# Fitting a nanobody to a DUF2835 family protein

A phenylalanine on a strand of the target, a DUF2835 family protein, lies beneath a cluster of the starting nanobody's hydrophobic side chains. All structures and outcomes here are computed predictions, with no binding measured.

Target: MPSLSLTLNLSPETLHRLYREPVQVVHAVADDGRRVQFPVSAIRPYITRDGVKGRFELVFSDSFRLLELRRLG

Starting binder: EVQLVESGGGLVQAGESLRLSCAASGSLLGTLAMGWYRQPPGKQREGVAAILLRSVIMYAESVKGRFAISKANAKNTVYLQMNSLRPEDTAVYYCKVALVNRDYWGQGTQVTVSS

Co-folded model of the target and the binder:
Amino acid sequence: MPSLSLTLNLSPETLHRLYREPVQVVHAVADDGRRVQFPVSAIRPYITRDGVKGRFELVFSDSFRLLELRRLG
Amino acid sequence: EVQLVESGGGLVQAGESLRLSCAASGSLLGTLAMGWYRQPPGKQREGVAAILLRSVIMYAESVKGRFAISKANAKNTVYLQMNSLRPEDTAVYYCKVALVNRDYWGQGTQVTVSS
């Protein structure tokens, strides 16, 4: 099962903009260089006053669905 | 508000190939996944192959090395190249497009592999 790690450094200003969009997705570049987009809801557990910062792993199900964004560090 | 049209199914002999197409139209902004599922006779629908998050490709173990998924972005079309077909691959194949808030399914195309 593939997994994909990435680093996020989203400012509070960026979060405000993302939540105002008609389609609420995060665009990111994974550690291996691939461009991904995933729902803003996935970062919700990690939002602080400083935005979202850290290293994360995208976790998928066997039925080809994104299950969660898991913090690594 | 998304419409999906599958094509390319049919009857083939074991060992032959087929290529399925799924053309998507409508409001596709925020697409999270495009892929193929199948429902064998008398069984539940199962995942076959998908392109997730624009760039992550997954396959069911039973089709790895034989099937290949690809996408023509200019046509909003996803393909499933099915090589070395086996009778066990006989199923109705469904295209799925997943958006943030809901999934859309095609009506399905029958693939029958005779021995």

Numbering is sequential along each chain, not by antibody convention. The binder's CDR2 loop covers that phenylalanine, target Phe60, and nearby Phe64, while binder Leu53 forms a backbone-to-backbone hydrogen bond with target Gln37. CDR1 meets target Val23 and Gln37 through Pro39. Each trial mutates the working design, the best binder so far.

## CDR2 and its flanking loops

Q: How does Arg54Ala + Met58His in CDR2 fare?

A: It ranks far worse. Binder Arg54 lay against target Gln37, and Met58 against target Met1, Pro2, Phe60 and Phe64. The mutant cannot be placed reliably. Polar histidine may suit that greasy patch poorly, but neither mutation is tested alone.

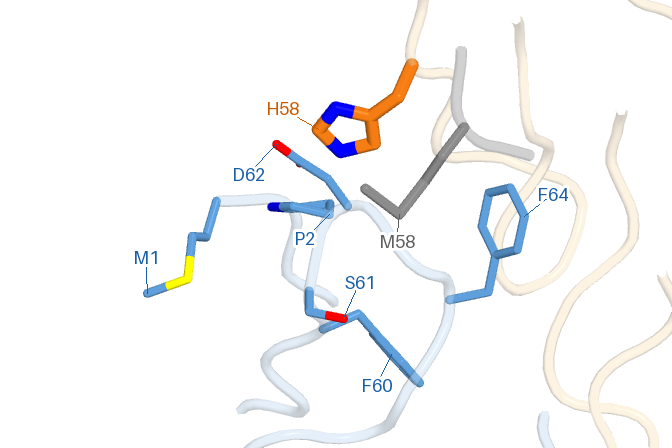
Met58His near target Pro2, Phe60 and Phe64, with the old side chain gray, the new one orange and target residues blue. Here and below, any dashes link polar atoms that lie close in one sampled model; the text counts only contacts that most of the models share.

Q: What does Val56Phe do in CDR2?

A: The design ranks worse. The ring keeps valine's contact with target Phe60 and trades Pro2 for Leu4, but binder Leu53 loses its hydrogen bond and packing with target Gln37. The added bulk probably displaces the loop.

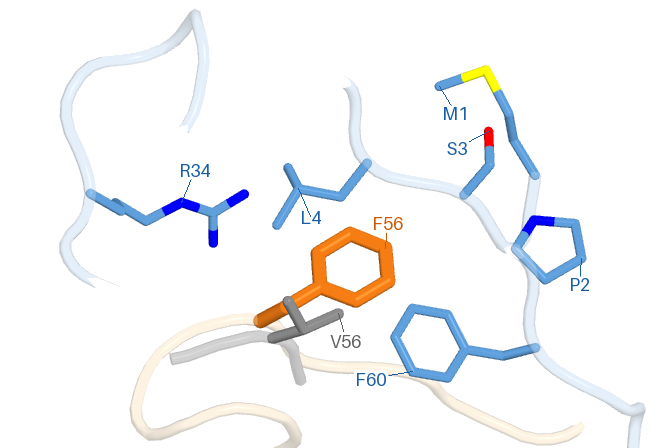
Val56Phe beside target Pro2, Leu4 and Phe60.

Q: What follows from Leu29Phe + Leu32Arg in CDR1?

A: A far worse ranking, with no dependable binding arrangement. Binder Leu29 touched target Val23, and Leu32 covered target Phe38 and Pro39. A charge on that nonpolar surface is a plausible cause, though the larger ring may contribute.

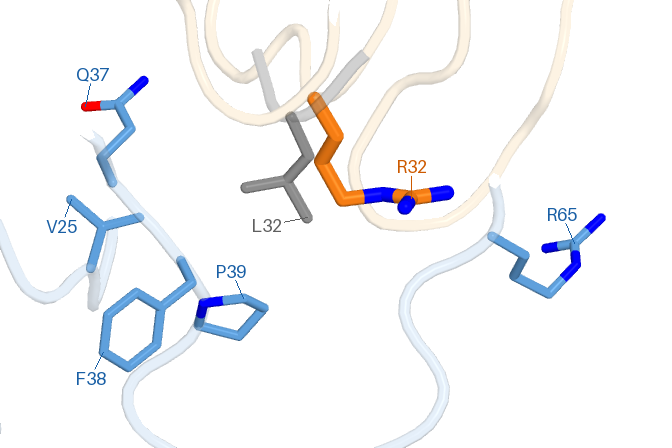
Leu32Arg near target Phe38, Pro39 and Arg65.

Q: How does Leu29Ser + Ser55Asp, spanning CDR1 and CDR2, compare?

A: It ranks worse. Serine hardly reaches target Val23, which leucine covered. Aspartate gives up Ser55's packing on target Arg34 and its hydrogen bonds to Arg34 and Arg35, forming no salt bridge despite the opposite charges. Binder Leu53 and Arg54 also lose their packing on target Gln37.

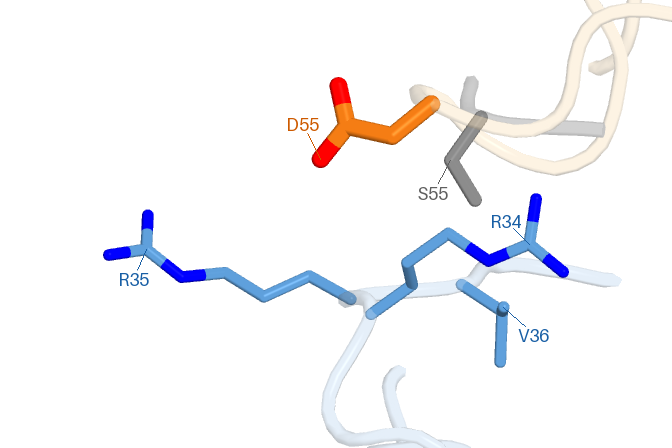
Ser55Asp alongside target Arg34, Arg35 and Val36.

Q: What about Gly30Lys + Asp103Tyr, in CDR1 and CDR3?

A: This pair ranks worse, and its position on the target is uncertain. Binder Gly30 only grazed target Val23 and Gln37, while Asp103 formed a salt bridge with target Arg65. Crowding by lysine or loss of that charge pair could be responsible.

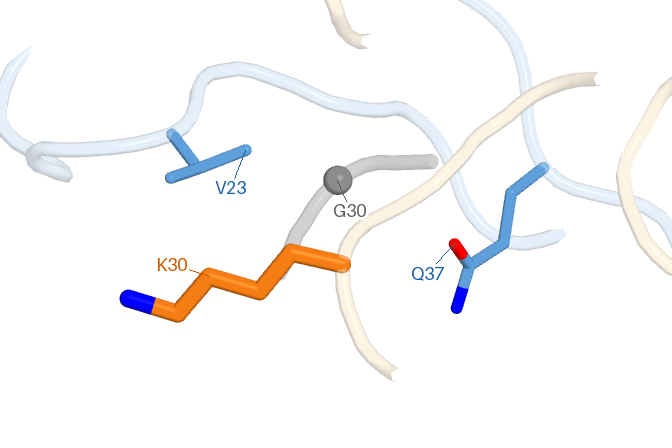
Gly30Lys near target Val23 and Gln37.

Q: Where does Leu32Pro + Tyr59Gly, in CDR1 and CDR2, rank?

A: Far worse, with no trustworthy model of the complex. Binder Leu32 rested on target Phe38 and Pro39, whereas Tyr59 scarcely met target Phe64. Proline restricts a backbone and glycine loosens it, so either might disturb the binder's shape.

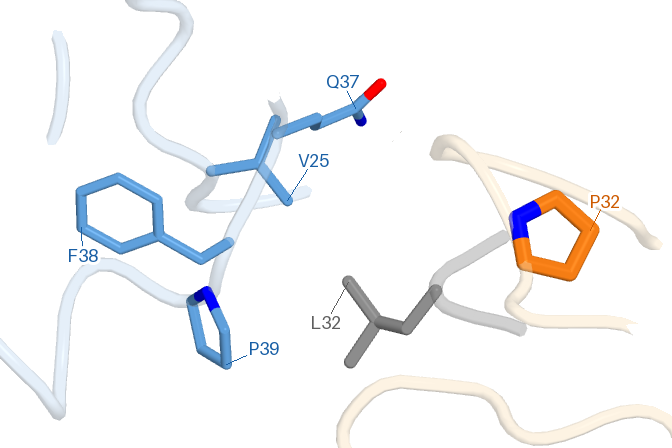
Leu32Pro beside target Phe38 and Pro39.

Q: What happens with Arg54Gly in CDR2?

A: It ranks better and becomes the working design. Arginine's packing on target Gln37 disappears, and glycine merely brushes target Arg35, so contacts do not explain the gain. Glycine may ease the turn beside binder Leu53.

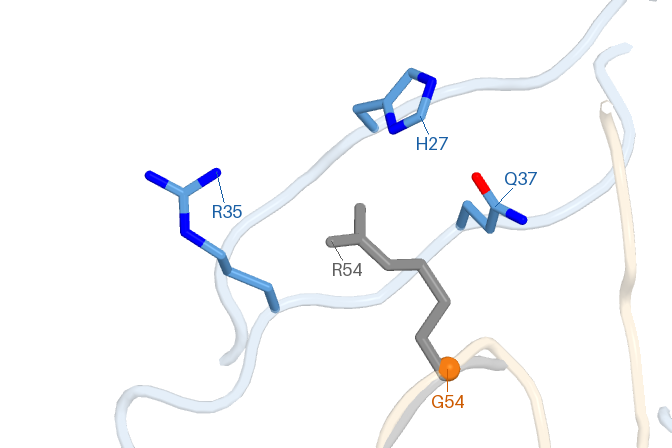
Arg54Gly near target His27, Arg35 and Gln37.

## CDR1 beside target Gln37

Q: How does Thr31Val in CDR1 fare?

A: It ranks about the same and is not kept. Both residues hydrogen-bond to target Gln37 through their backbone, which suggests that threonine's hydroxyl is dispensable.

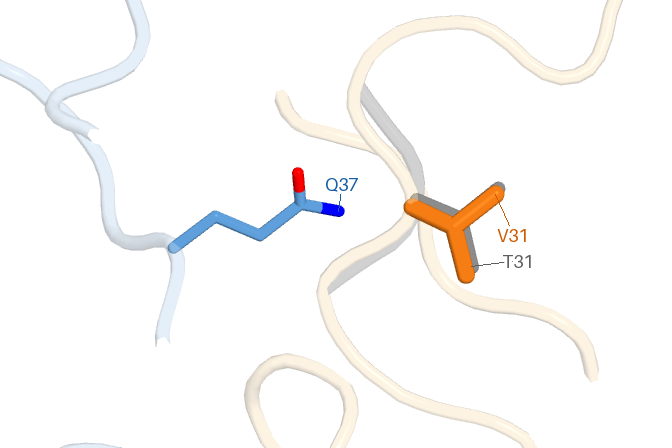
Thr31Val beside target Gln37.

Q: And Gly30Ser, one position earlier?

A: The ranking is worse. Serine settles against target Val23, which glycine only skimmed, but binder Leu29 loses its contact there. A small polar side chain seems a poor substitute for leucine on that valine.

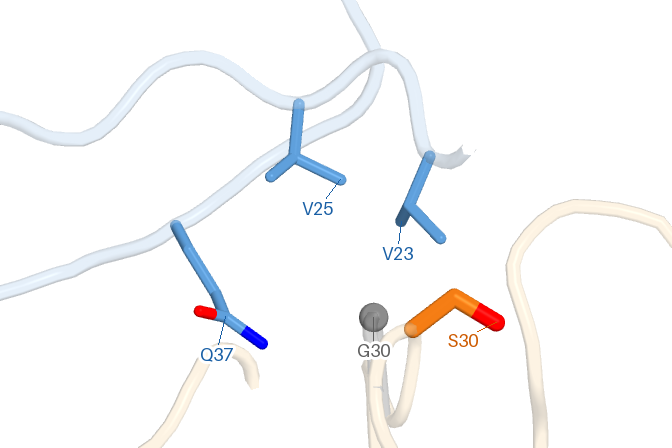
Gly30Ser near target Val23, Val25 and Gln37.

## Around target Phe60

Q: What does Leu52Trp + Met58Tyr do in CDR2?

A: It ranks far worse, and no convincing placement emerges. Both original side chains covered target Phe60 and Phe64, with methionine also reaching Pro2. Large, rigid rings may not fit where flexible chains did.

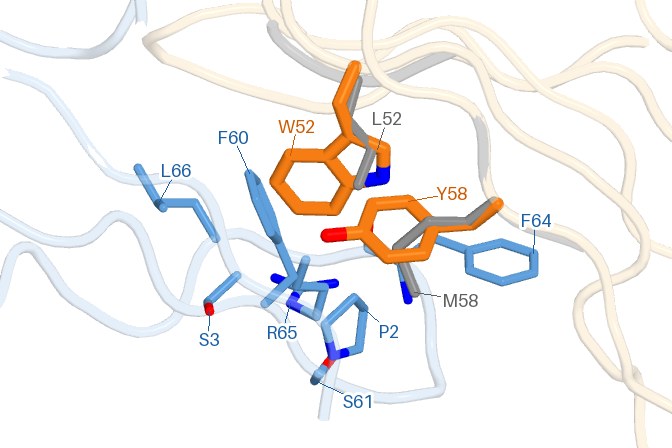
Leu52Trp + Met58Tyr laid onto the earlier design's pose, near target Pro2, Phe60 and Phe64.

Q: How does Gly30Asp + Leu52Ile, in CDR1 and CDR2, compare?

A: The pair ranks far worse. Aspartate takes over target Val23 from binder Leu29, as serine did. Isoleucine keeps target Phe60 but loses Phe64, and binder Leu53 stops packing against target Gln37 and Phe38. With both loops affected, the cost cannot be assigned to either mutation.

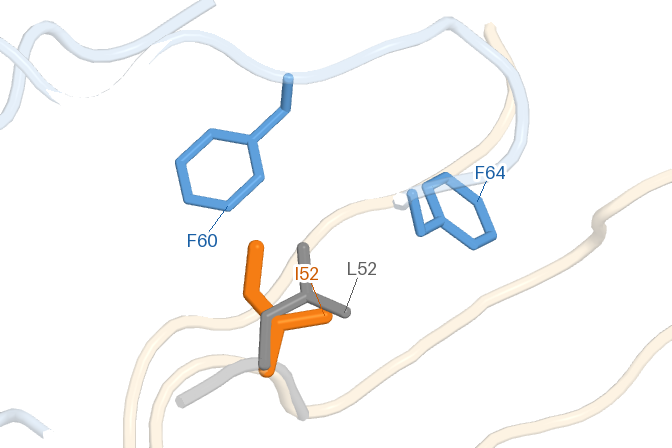
Leu52Ile beside target Phe60 and Phe64.

Q: What comes of Thr31Val + Met58Arg, in the same loops?

A: It ranks far worse, leaving the binding geometry unresolved. Binder Thr31 hydrogen-bonded to target Gln37, and Met58 lay across target Pro2, Phe60 and Phe64. Since Thr31Val alone was neutral, the likely cause is arginine's charge on this hydrophobic patch.

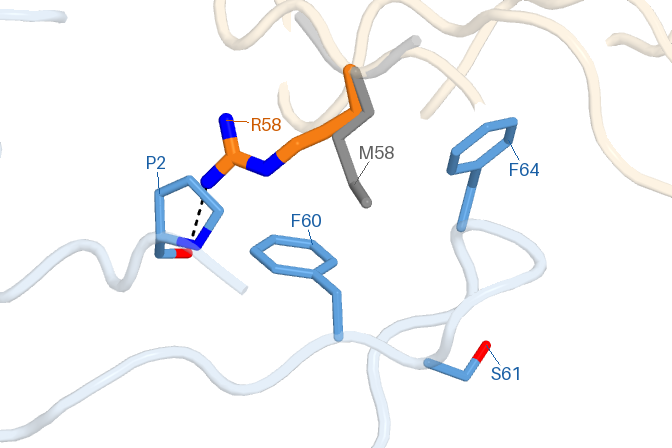
Met58Arg near target Pro2, Phe60 and Phe64.

Q: Where does Val56Met in CDR2 rank?

A: Far worse. Methionine retains target Phe60 and adds Leu4 and Arg34, yet binder Leu53 loses packing on target Gln37 and Leu58. As with phenylalanine, a larger residue here appears to gain contacts at Leu53's expense.

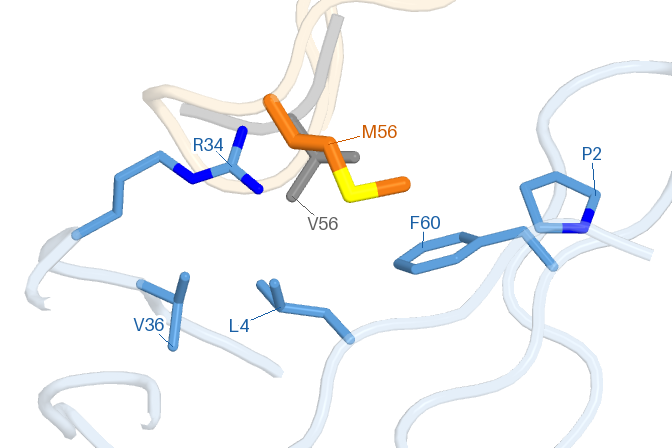
Val56Met among target Leu4, Arg34 and Phe60.

## From target Val23 to Phe64

Q: What does Leu29Tyr + Gly30Ile do in CDR1?

A: The design ranks worse. Isoleucine presses on target Val23, Val25 and Gln37, which glycine hardly reached, and binder Val100 also meets Val23. Tyrosine, however, keeps no stable contact, and the additions apparently fail to replace leucine's fit on that valine.

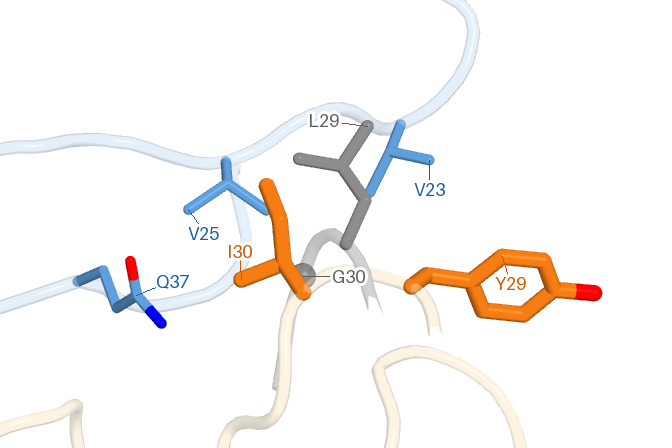
Leu29Tyr + Gly30Ile near target Val23, Val25 and Gln37.

Q: How does Leu32Phe + Leu52Asn, in CDR1 and CDR2, fare?

A: It ranks worse. Phenylalanine keeps target Pro39 but shifts from Phe38 to Gln37. Asparagine stays on target Phe60 and swaps packing on Phe64 for a hydrogen bond to its backbone. Binder Ser55 and Val56 lose packing too, so the new bond may not repay the lost nonpolar contact.

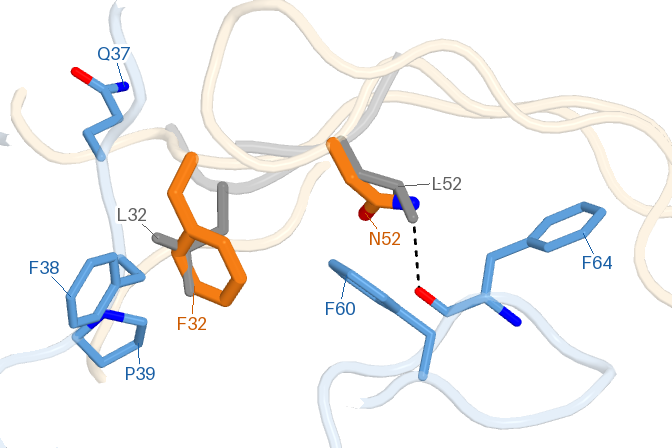
Leu32Phe + Leu52Asn with target Gln37, Phe38, Pro39, Phe60 and Phe64.

Q: What about Ala33Leu + Asn101Ser, in CDR1 and CDR3?

A: This ranks better, and both mutations join the working design. Leucine reaches target Phe64, where alanine had no lasting contact, while position 101 has none before or after. Binder Tyr37 loses its hydrogen bond to target Ser63, and binder Lys96 no longer sits near the like-charged target Arg65. Covering the aromatic ring plausibly helps, though neither mutation is isolated.

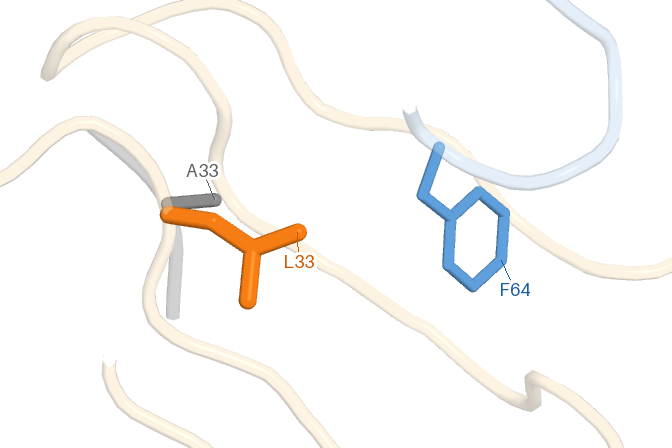
Ala33Leu beside target Phe64.

Q: What happens with Gly30Thr in CDR1?

A: It ranks worse. Threonine firms up glycine's faint contacts with target Val25 and Gln37, and binder Tyr37 regains its bond to target Ser63. These contacts do not explain the decline; the loop may need glycine's backbone freedom.

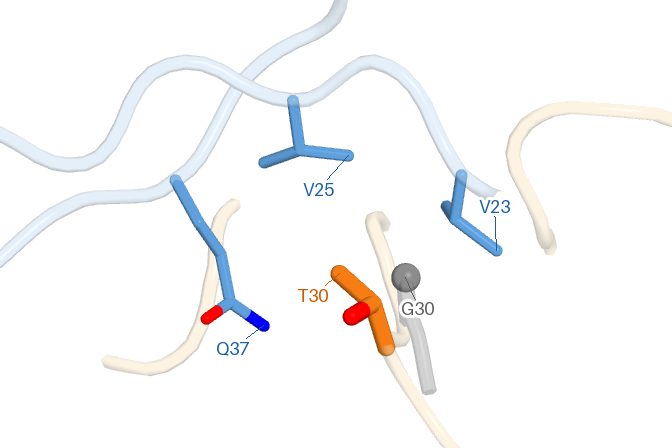
Gly30Thr near target Val23, Val25 and Gln37.

## The whole interface

The best design carries Ala33Leu + Arg54Gly + Asn101Ser. It ranks far better than the start, and its interface is predicted with confidence.

Final binder: EVQLVESGGGLVQAGESLRLSCAASGSLLGTLLMGWYRQPPGKQREGVAAILLGSVIMYAESVKGRFAISKANAKNTVYLQMNSLRPEDTAVYYCKVALVSRDYWGQGTQVTVSS

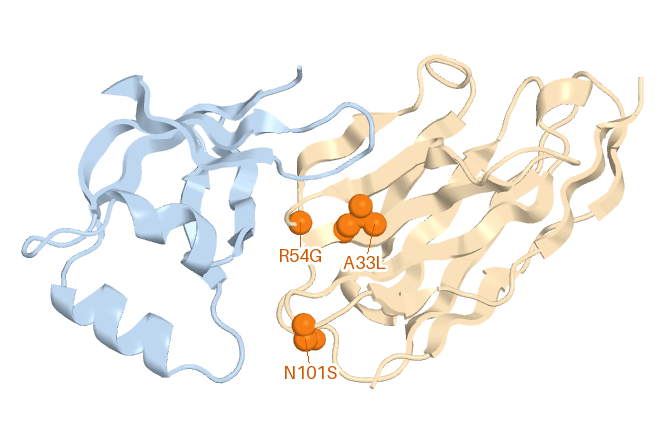
The final complex, with the target pale blue, the binder pale orange and side chains that differ from the start as orange spheres.

The predictions favor nonpolar, nonaromatic side chains at binder positions 33, 52 and 58, over the patch formed by target Phe60 and Phe64, with binder Tyr37 and Ala50 alongside. Binder Leu53, never mutated, appears central, touching target Val36 through Phe38, Leu58 and Phe60 while bonding to the Gln37 backbone. Around it, the favored residues are glycine at 54, a hydrogen-bonding serine at 55 and a compact valine at 56.

In CDR1, the predictions favor Leu29 on target Val23, Leu32 on target Pro39 and glycine at 30, while position 31 accepts threonine or valine. They disfavor extra bulk at 30 or 56 and probably charge at 58. On evidence from paired mutations only, they also disfavor replacing the leucines at 29, 32 and 52.